Reading a predicted interface: a binder for a bacterial metal-binding protein

The surface covered here is a mixed one. It brings together a cysteine-rich stretch with exposed backbone, a patch of leucine and valine on a helix, loops carrying methionine and valine, and a scattering of charged and polar groups. It belongs to a metal-binding protein from Pseudomonadota, and the binder is a minibinder of 94 residues. The structures and the binding effects described below are all computed; they are plausible, but none has been measured.

Target sequence: MRRPLLALALGLGLAGVAAAESATLTVHKDPNCGCCGAWVEHMTAAGFRVEVRNTHDLVSVKQAHGVPRGLASCHTAVIEGHVIEGHVPAEDVRRFLAEARSGEGLAVPGMPVGSPGMEVPGHGTDDYQVVRFRAGESGGEVYSRHP
Starting binder sequence: RRRRNLSPAERERRVRRILRRYARFLERRTGGPYDEELFERRLAQLLKVRDNEELWKEYLQMEAQQFLLLHGHSSSFSDAERQFMERLTEEYFE

Co-folded model of the target and the binder:
Amino acid sequence: MRRPLLALALGLGLAGVAAAESATLTVHKDPNCGCCGAWVEHMTAAGFRVEVRNTHDLVSVKQAHGVPRGLASCHTAVIEGHVIEGHVPAEDVRRFLAEARSGEGLAVPGMPVGSPGMEVPGHGTDDYQVVRFRAGESGGEVYSRHP
Amino acid sequence: RRRRNLSPAERERRVRRILRRYARFLERRTGGPYDEELFERRLAQLLKVRDNEELWKEYLQMEAQQFLLLHGHSSSFSDAERQFMERLTEEYFE
Repeated sequence: MRRPLLALALGLGLAGVAAAESATLTVHKDPNCGCCGAWVEHMTAAGFRVEVRNTHDLVSVKQAHGVPRGLASCHTAVIEGHVIEGHVPAEDVRRFLAEARSGEGLAVPGMPVGSPGMEVPGHGTDDYQVVRFRAGESGGEVYSRHP
Repeated sequence: RRRRNLSPAERERRVRRILRRYARFLERRTGGPYDEELFERRLAQLLKVRDNEELWKEYLQMEAQQFLLLHGHSSSFSDAERQFMERLTEEYFE
């Protein structure tokens, strides 16, 4: 009867990790948007739990979430209360979520060729920026540059 | 669907014709200007992906939604308006 000490060490390491990785990325997109779907696949492959909301009225979604008019893209996602607008690389989203303040979001304006979900065979990658913004405000700041 | 062997100049003229109709549609629908700088930028994008019908439809749909947002419109496009934009792409790819 000499086995009571092993049970205590196993309880501490598992509970903390599992709770940190359960946030859902809700993606609003047109039902027929192929590049939006490809971005969903990119985020899923990177380990995000993704839920898709198909809509024909993305204008209302963007207005409700305070997406700045000059930063709009073909889809709008939300995770932990933060807006992720367009083809934002998963590594930028993960880094941003570790430091983000309430009301902040990320955007990749438009649909740059070569951004995640926008890979076009034979066409490298456009120069594009990930922009950090505050919901309801105009403009934002460069968060990262790609390639 | 019919695929044509167009010279670069013929392709550009066809894309310009399609894009002019799209630009006029957006101006009428939103009241916002589709100026020459925007036109030339969009022309370059469409020519870059000239063999990808799905991407054409997606670029035109995304820009149209951005135009509604930029010009203060809260209503989305009707089914008929979305079909009009899709037909413009299909006409190029016929």

In the starting model, the binder's helix 3 does most of the work. Its Glu58 lies against target Cys33, Cys35 and Met111 and hydrogen-bonds to the backbone of Gly34 and Cys35. Tyr59 covers Met111 and Met118 and hydrogen-bonds to the backbone of Met111, while Met62 sits against Ser73, Cys74, Gly110 and Met111. Leu55 meets Met118, Gln65 meets Leu58, and Leu68 and Leu69 cover the patch around Val59 and Gln63. On helix 2, Lys48 forms a salt bridge with Asp126. Ser76, in a loop, and Arg82, on helix 4, reach Asp57 and His56. This design is the first reference. Each candidate is compared with the current reference, and takes its place only if it is predicted to bind better.

Problem: Does the double replacement Leu69→Phe (helix 3) and Ser74→Thr (loop) disrupt the binder's association with the target?
Solution: Yes, association is predicted to be disrupted, and the reference stays. Phe69 actually touches more of the target than Leu69 did, adding Val59, Val67 and Ala72 to Lys62, Gln63 and Arg69. Thr74 keeps the same slight contacts as Ser74. Elsewhere, Gln65 loses Leu58 and Ser76 loses Asp57, which may matter, but the two replacements cannot be separated.

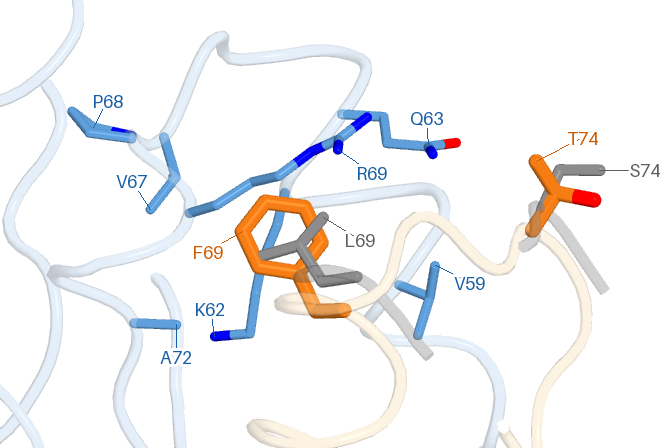
Close-up of Leu69→Phe and Ser74→Thr near target Val59, Gln63, Arg69 and Ala72, with the old side chains gray, the new ones orange and the target's residues blue. Only one of the repeated predictions is pictured each time, with dashes for its possible hydrogen bonds; the text counts only contacts that most of the models share.

Problem: I'm worried Tyr59→Gly, in the middle of helix 3, might wreck binding. Should I be?
Solution: Yes, binding is predicted to worsen, so the reference is unchanged. Tyr59 covers target Met111 and Met118 and hydrogen-bonds to the backbone of Met111. Gly59 has no side chain to do either, and only grazes Met111. The likely reason is the loss of both the aromatic surface and the polar group.

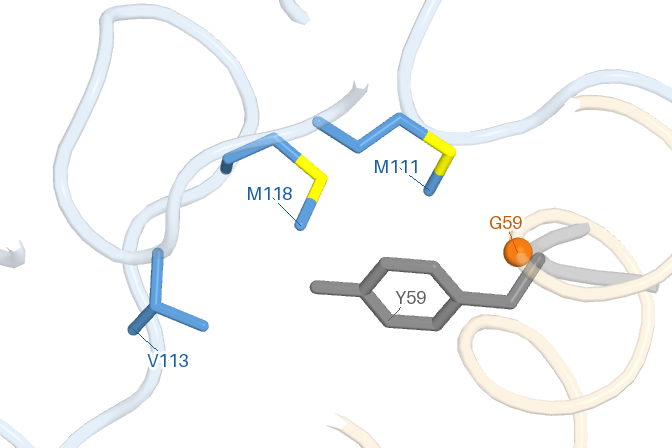
Close-up of Tyr59→Gly near target Met111, Val113 and Met118.

Problem: Indicate whether Leu69→Gly, on helix 3, raises, lowers, or preserves binding to the target.
Solution: It is predicted to lower it, and the reference stands. Leu69 lies against target Lys62, Gln63 and Arg69; Gly69 keeps only a faint touch on Val59. Losing a greasy side chain here probably costs contact area. The backbone hydrogen bond from the binder's Lys48 to His123 also disappears, though the model does not show why.

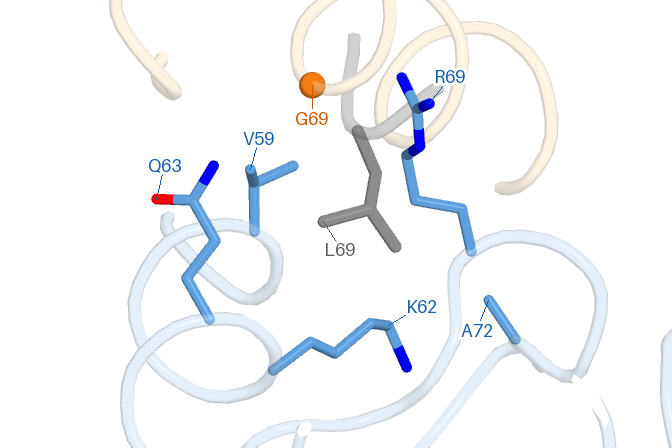
Close-up of Leu69→Gly near target Val59, Lys62, Gln63, Arg69 and Ala72.

Problem: How is the thermodynamic favourability of binding affected by Leu55→Trp, on helix 3?
Solution: It is predicted to go down, leaving the reference in place. Trp55 reaches Met111 as well as Met118, and the binder's Asp51 and Asn52 pick up His123 and Val120. Against that, Glu58 loses its contact with Cys33, and Tyr59 loses both Met118 and its hydrogen bond to the Met111 backbone. One reading is that the bulky ring gains its own contacts at its neighbours' expense.

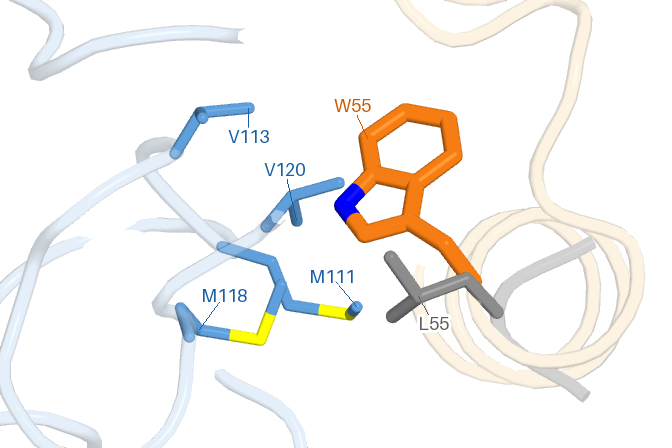
Close-up of Leu55→Trp near target Met111, Val113, Met118 and Val120.

Problem: Comment on whether the pair Ser74→Arg (loop) and Arg82→Met (helix 4) favours or disfavours binding to the target.
Solution: The pair is predicted to disfavour binding, and the reference is kept. Ser74 makes only slight contacts with Asp57, Val59, Ser60 and Gln63, and Arg74 keeps just the one with Gln63. Arg82 rests on target His56, whereas Met82 has no lasting contact. Ser76 also lets go of Asp57. Fewer polar contacts at this edge may explain the result, but not which replacement is responsible.

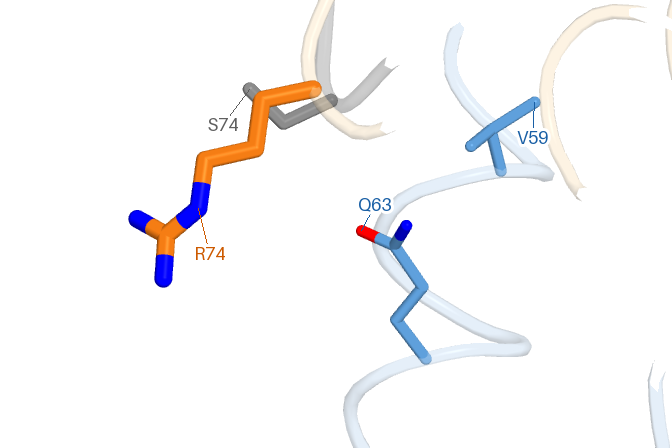
Close-up of Ser74→Arg near target Val59 and Gln63.

Problem: What is the expected affinity change for the Gln65→Phe variant, altered on helix 3?
Solution: A large decrease is predicted, so the reference remains. Gln65 lies against target Leu58. The model does not place Phe65 reliably, so its contacts cannot explain the loss. All that can be said is that a large, nonpolar ring is a drastic substitute for a polar side chain.

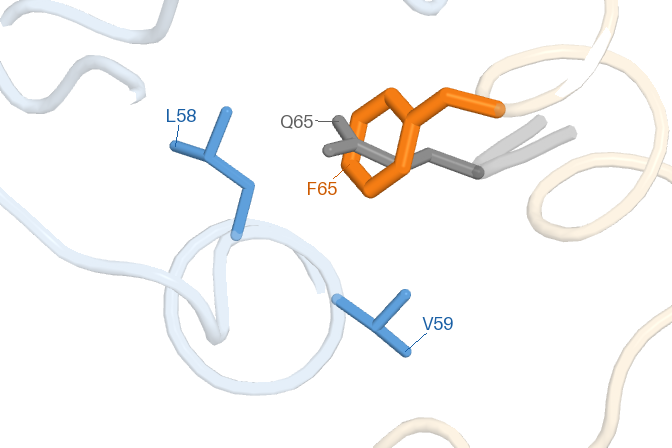
Close-up of Gln65→Phe near target Leu58 and Val59.

Problem: Does the triple replacement Glu58→Trp, Gln66→Ala and Leu69→Ser, all on helix 3, disrupt the binder's association with the target?
Solution: Yes, association is predicted to be severely disrupted, and the reference holds. Trp58 gives up the hydrogen bonds to the backbone of Gly34 and Cys35 and shifts onto Asp30, Asn32 and Cys33. Ser69 only brushes Lys62, and Ala66 touches little, as Gln66 did. Losing the acid's hydrogen bonds is a plausible cause, but Leu69 changes too, so the blame cannot be assigned.

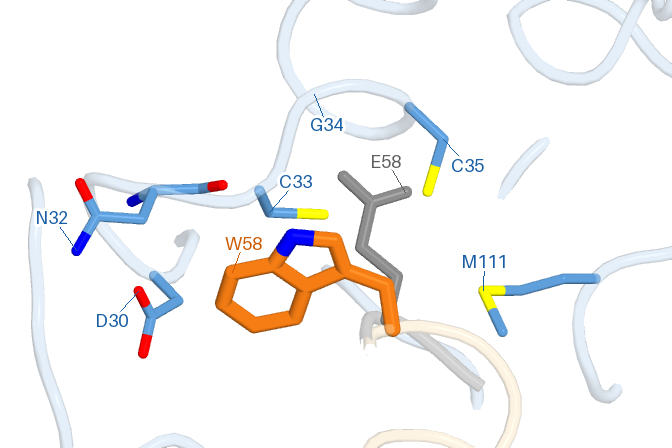
Close-up of Glu58→Trp near target Asp30, Asn32, Cys33, Gly34, Cys35 and Met111.

Problem: I'm worried Tyr59→Val, on helix 3, might wreck binding. Should I be?
Solution: Yes, to a degree: binding is predicted to worsen, and the reference stays. Val59 still lies against Met111 but loses Met118, and it cannot make the hydrogen bond that Tyr59 made to the Met111 backbone. The binder's Gln45 now makes one there instead, while Ser76 loses Asp57. A smaller side chain without a polar group probably covers this spot less well.

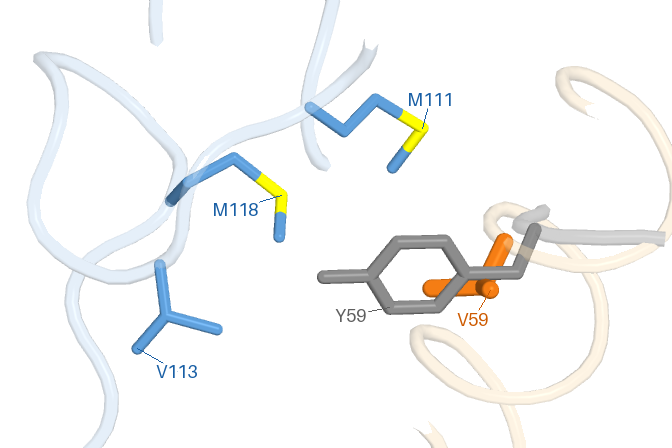
Close-up of Tyr59→Val near target Met111, Val113 and Met118.

Problem: Indicate whether Glu58→Asp, on helix 3, raises, lowers, or preserves binding to the target.
Solution: It is predicted to raise it, and this candidate becomes the reference. Asp58 stays against Cys33 and Cys35 and keeps the hydrogen bonds to the backbone of Gly34 and Cys35, giving up only the contact with Met111. The shorter acid retains the negative charge and the polar contacts, and its smaller size may suit the spot better.

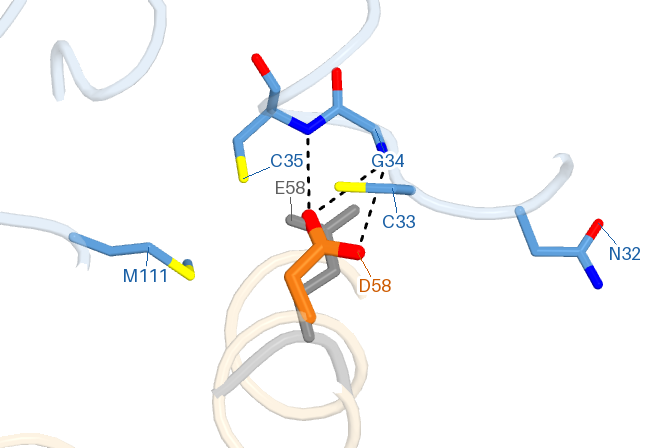
Close-up of Glu58→Asp near target Asn32, Cys33, Gly34, Cys35 and Met111.

Problem: How is the thermodynamic favourability of binding affected by Asp58→Glu and Leu69→Val on helix 3, together with His73→Phe in the loop?
Solution: It is predicted to go down sharply, and the reference keeps Asp58. Glu58 still makes both backbone hydrogen bonds, so their loss is not the cause. Val69, a shorter side chain, drops Lys62 and Gln63; Phe73 touches as little as His73 did. The binder's Gln61 also loses Asp30. The result agrees with the preference for Asp58, but three replacements at once cannot prove it.

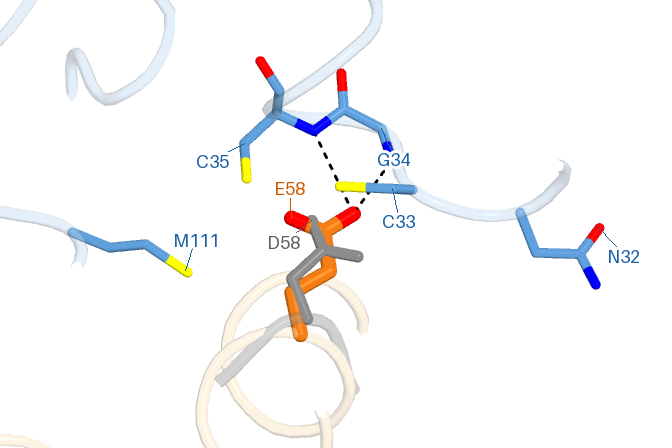
Close-up of Asp58→Glu near target Asn32, Cys33, Gly34, Cys35 and Met111.

Problem: Comment on whether Leu55→Ala with Tyr59→Met, both on helix 3, favours or disfavours binding to the target.
Solution: It is predicted to do neither, and the reference is not replaced. Ala55 loses its hold on Met118, and Met59 keeps Met111 but not Met118 or the backbone hydrogen bond. In return, the binder's Val49 meets Val120 and Lys57 hydrogen-bonds to the backbone of Asn32. These gains may offset the losses.

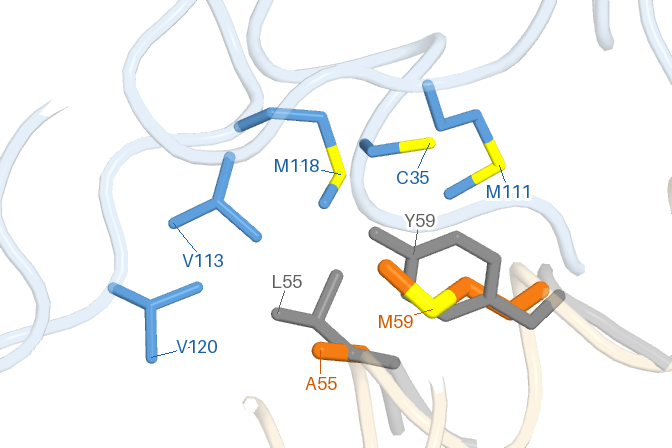
Close-up of Leu55→Ala and Tyr59→Met near target Cys35, Met111, Val113, Met118 and Val120.

Problem: What is the expected affinity change for the variant with Met62→Leu and Gln66→Phe on helix 3 and His73→Ser in the loop?
Solution: A decrease is predicted, and the reference stays. Leu62 touches the same four residues as Met62: Ser73, Cys74, Gly110 and Met111. The clearer change is at position 66, where Gln66 hydrogen-bonds to the backbone of Ala72 and Phe66 cannot, merely grazing Arg69. Ser73 loses the slight contacts of His73. That points towards Gln66 without isolating it.

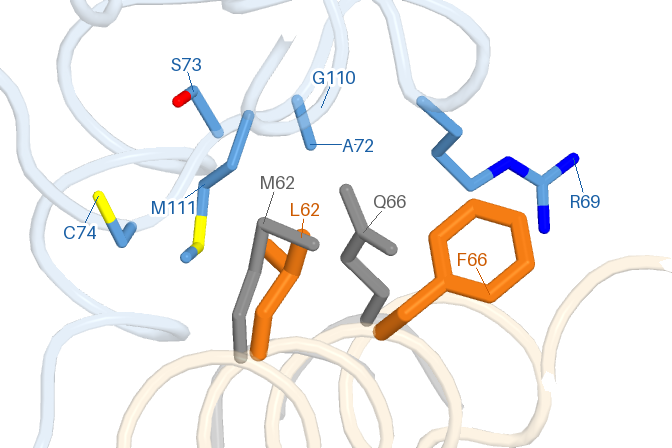
Close-up of Met62→Leu and Gln66→Phe near target Arg69, Ala72, Ser73, Cys74, Gly110 and Met111.

Problem: Does the pair Val15→Ala (helix 1) and Met62→Phe (helix 3) disrupt the binder's association with the target?
Solution: No, association is predicted to be promoted, and this candidate becomes the reference. Position 15 has no lasting target contact before or after. Phe62 keeps all the contacts of Met62 and adds Ala72, so its broad, nonpolar ring is the likelier contributor, though the pair was not split. Nearby, Glu54 and Lys57 gain hydrogen bonds to the backbone of Gly34 and Asn32, and Gln66 switches from the Ala72 backbone to that of Arg69. Gln61 loses Asp30.

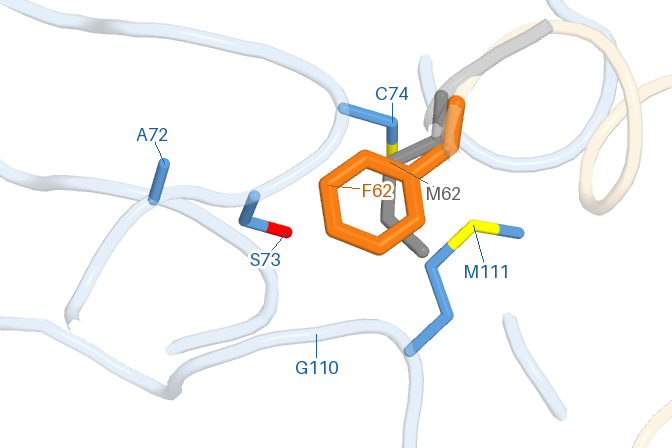
Close-up of Met62→Phe near target Ala72, Ser73, Cys74, Gly110 and Met111.

Problem: I'm worried that Tyr59→Val (helix 3), Ser76→Asn (loop) and Arg82→Gln (helix 4) together might wreck binding. Should I be?
Solution: No, the trio is predicted to leave binding about as it was, so the reference is retained. Val59 loses Met118, Asn76 trades Asp57 for a light touch on His56, and Gln82 loses its contact and hydrogen bond with His56. Glu54, Gln65 and Gln66 lose contacts too, while Leu55 gains only Cys35. The contacts do not explain why so much loss costs so little.

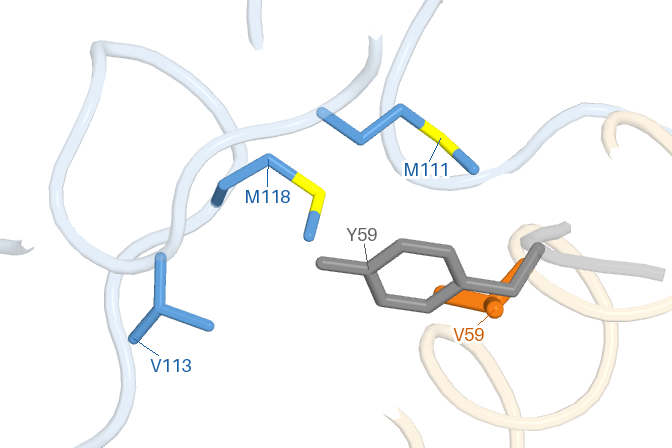
Close-up of Tyr59→Val near target Met111, Val113 and Met118.

Problem: Indicate whether Glu54→Gln, Ala64→Gly and Leu70→Ala, all on helix 3, raise, lower, or preserve binding to the target.
Solution: Together they are predicted to raise it, and this candidate becomes the reference. Gln54 stays against Gly34 but hydrogen-bonds to the backbone of Asn32 instead of Gly34. Position 64 touches nothing before or after, and Ala70 gives up only a slight contact with Arg69. An uncharged polar side chain may suit position 54, but the three replacements were not separated.

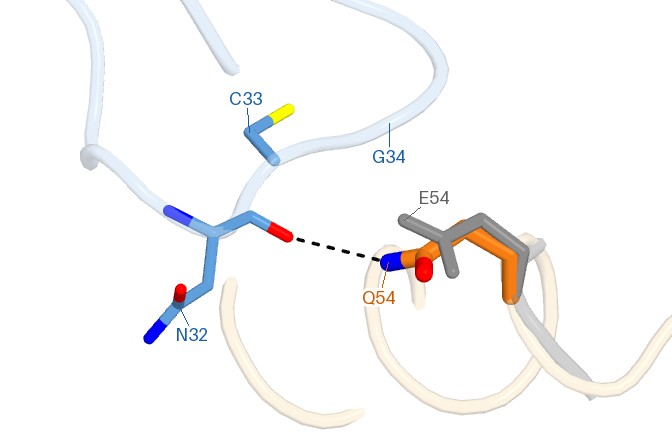
Close-up of Glu54→Gln near target Asn32, Cys33 and Gly34.

That reference is the overall best, and it is predicted to bind far better than the starting design. It carries Val15→Ala, Glu54→Gln, Glu58→Asp, Met62→Phe, Ala64→Gly and Leu70→Ala.

Final binder sequence: RRRRNLSPAERERRARRILRRYARFLERRTGGPYDEELFERRLAQLLKVRDNEQLWKDYLQFEGQQFLLAHGHSSSFSDAERQFMERLTEEYFE

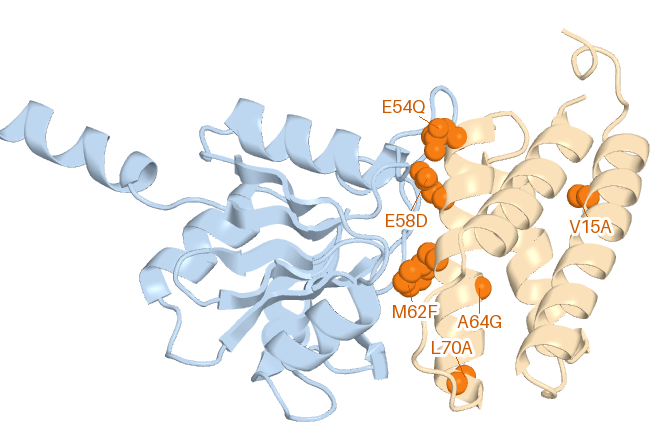
The whole final complex, target pale blue and binder pale orange, with the side chains that differ from the start as orange spheres.

What does this target want from a binder? The predictions favour a helix that offers polar groups to the exposed backbone around Cys33 to Cys35 and nonpolar surface to the methionine loop. The clearest lesson is at position 58: a short acid, Asp, is preferred to Glu, and it hydrogen-bonds to the backbone of Gly34 and Cys35. Next to it, Gln54 reaches the backbone of Asn32, although its share of the benefit is unproven.

At position 62, a large nonpolar side chain suits the surface formed by Ala72, Ser73, Cys74, Gly110 and Met111, with Phe the likely favourite. At position 59, Tyr is the safest choice beside Met111 and Met118. Gly and Val each did worse alone, yet Met and Val were tolerated in combinations. Position 55 favours Leu over Trp, and Ala passed only alongside another replacement. Leu69 is worth keeping against Val59: Gly is worse, and Phe, Ser and Val all appeared in losing combinations.

Gln65 should not become Phe, and Gln66 is best left polar, though less certainly. Lys48, paired with Asp126, was never varied. At the edge, Ser76 and Arg82 meet His56 and Asp57, but their importance is unsettled. Above all, the predictions warn against judging a replacement by its own contacts alone, since a larger side chain can gain neighbours while the interface as a whole gets worse.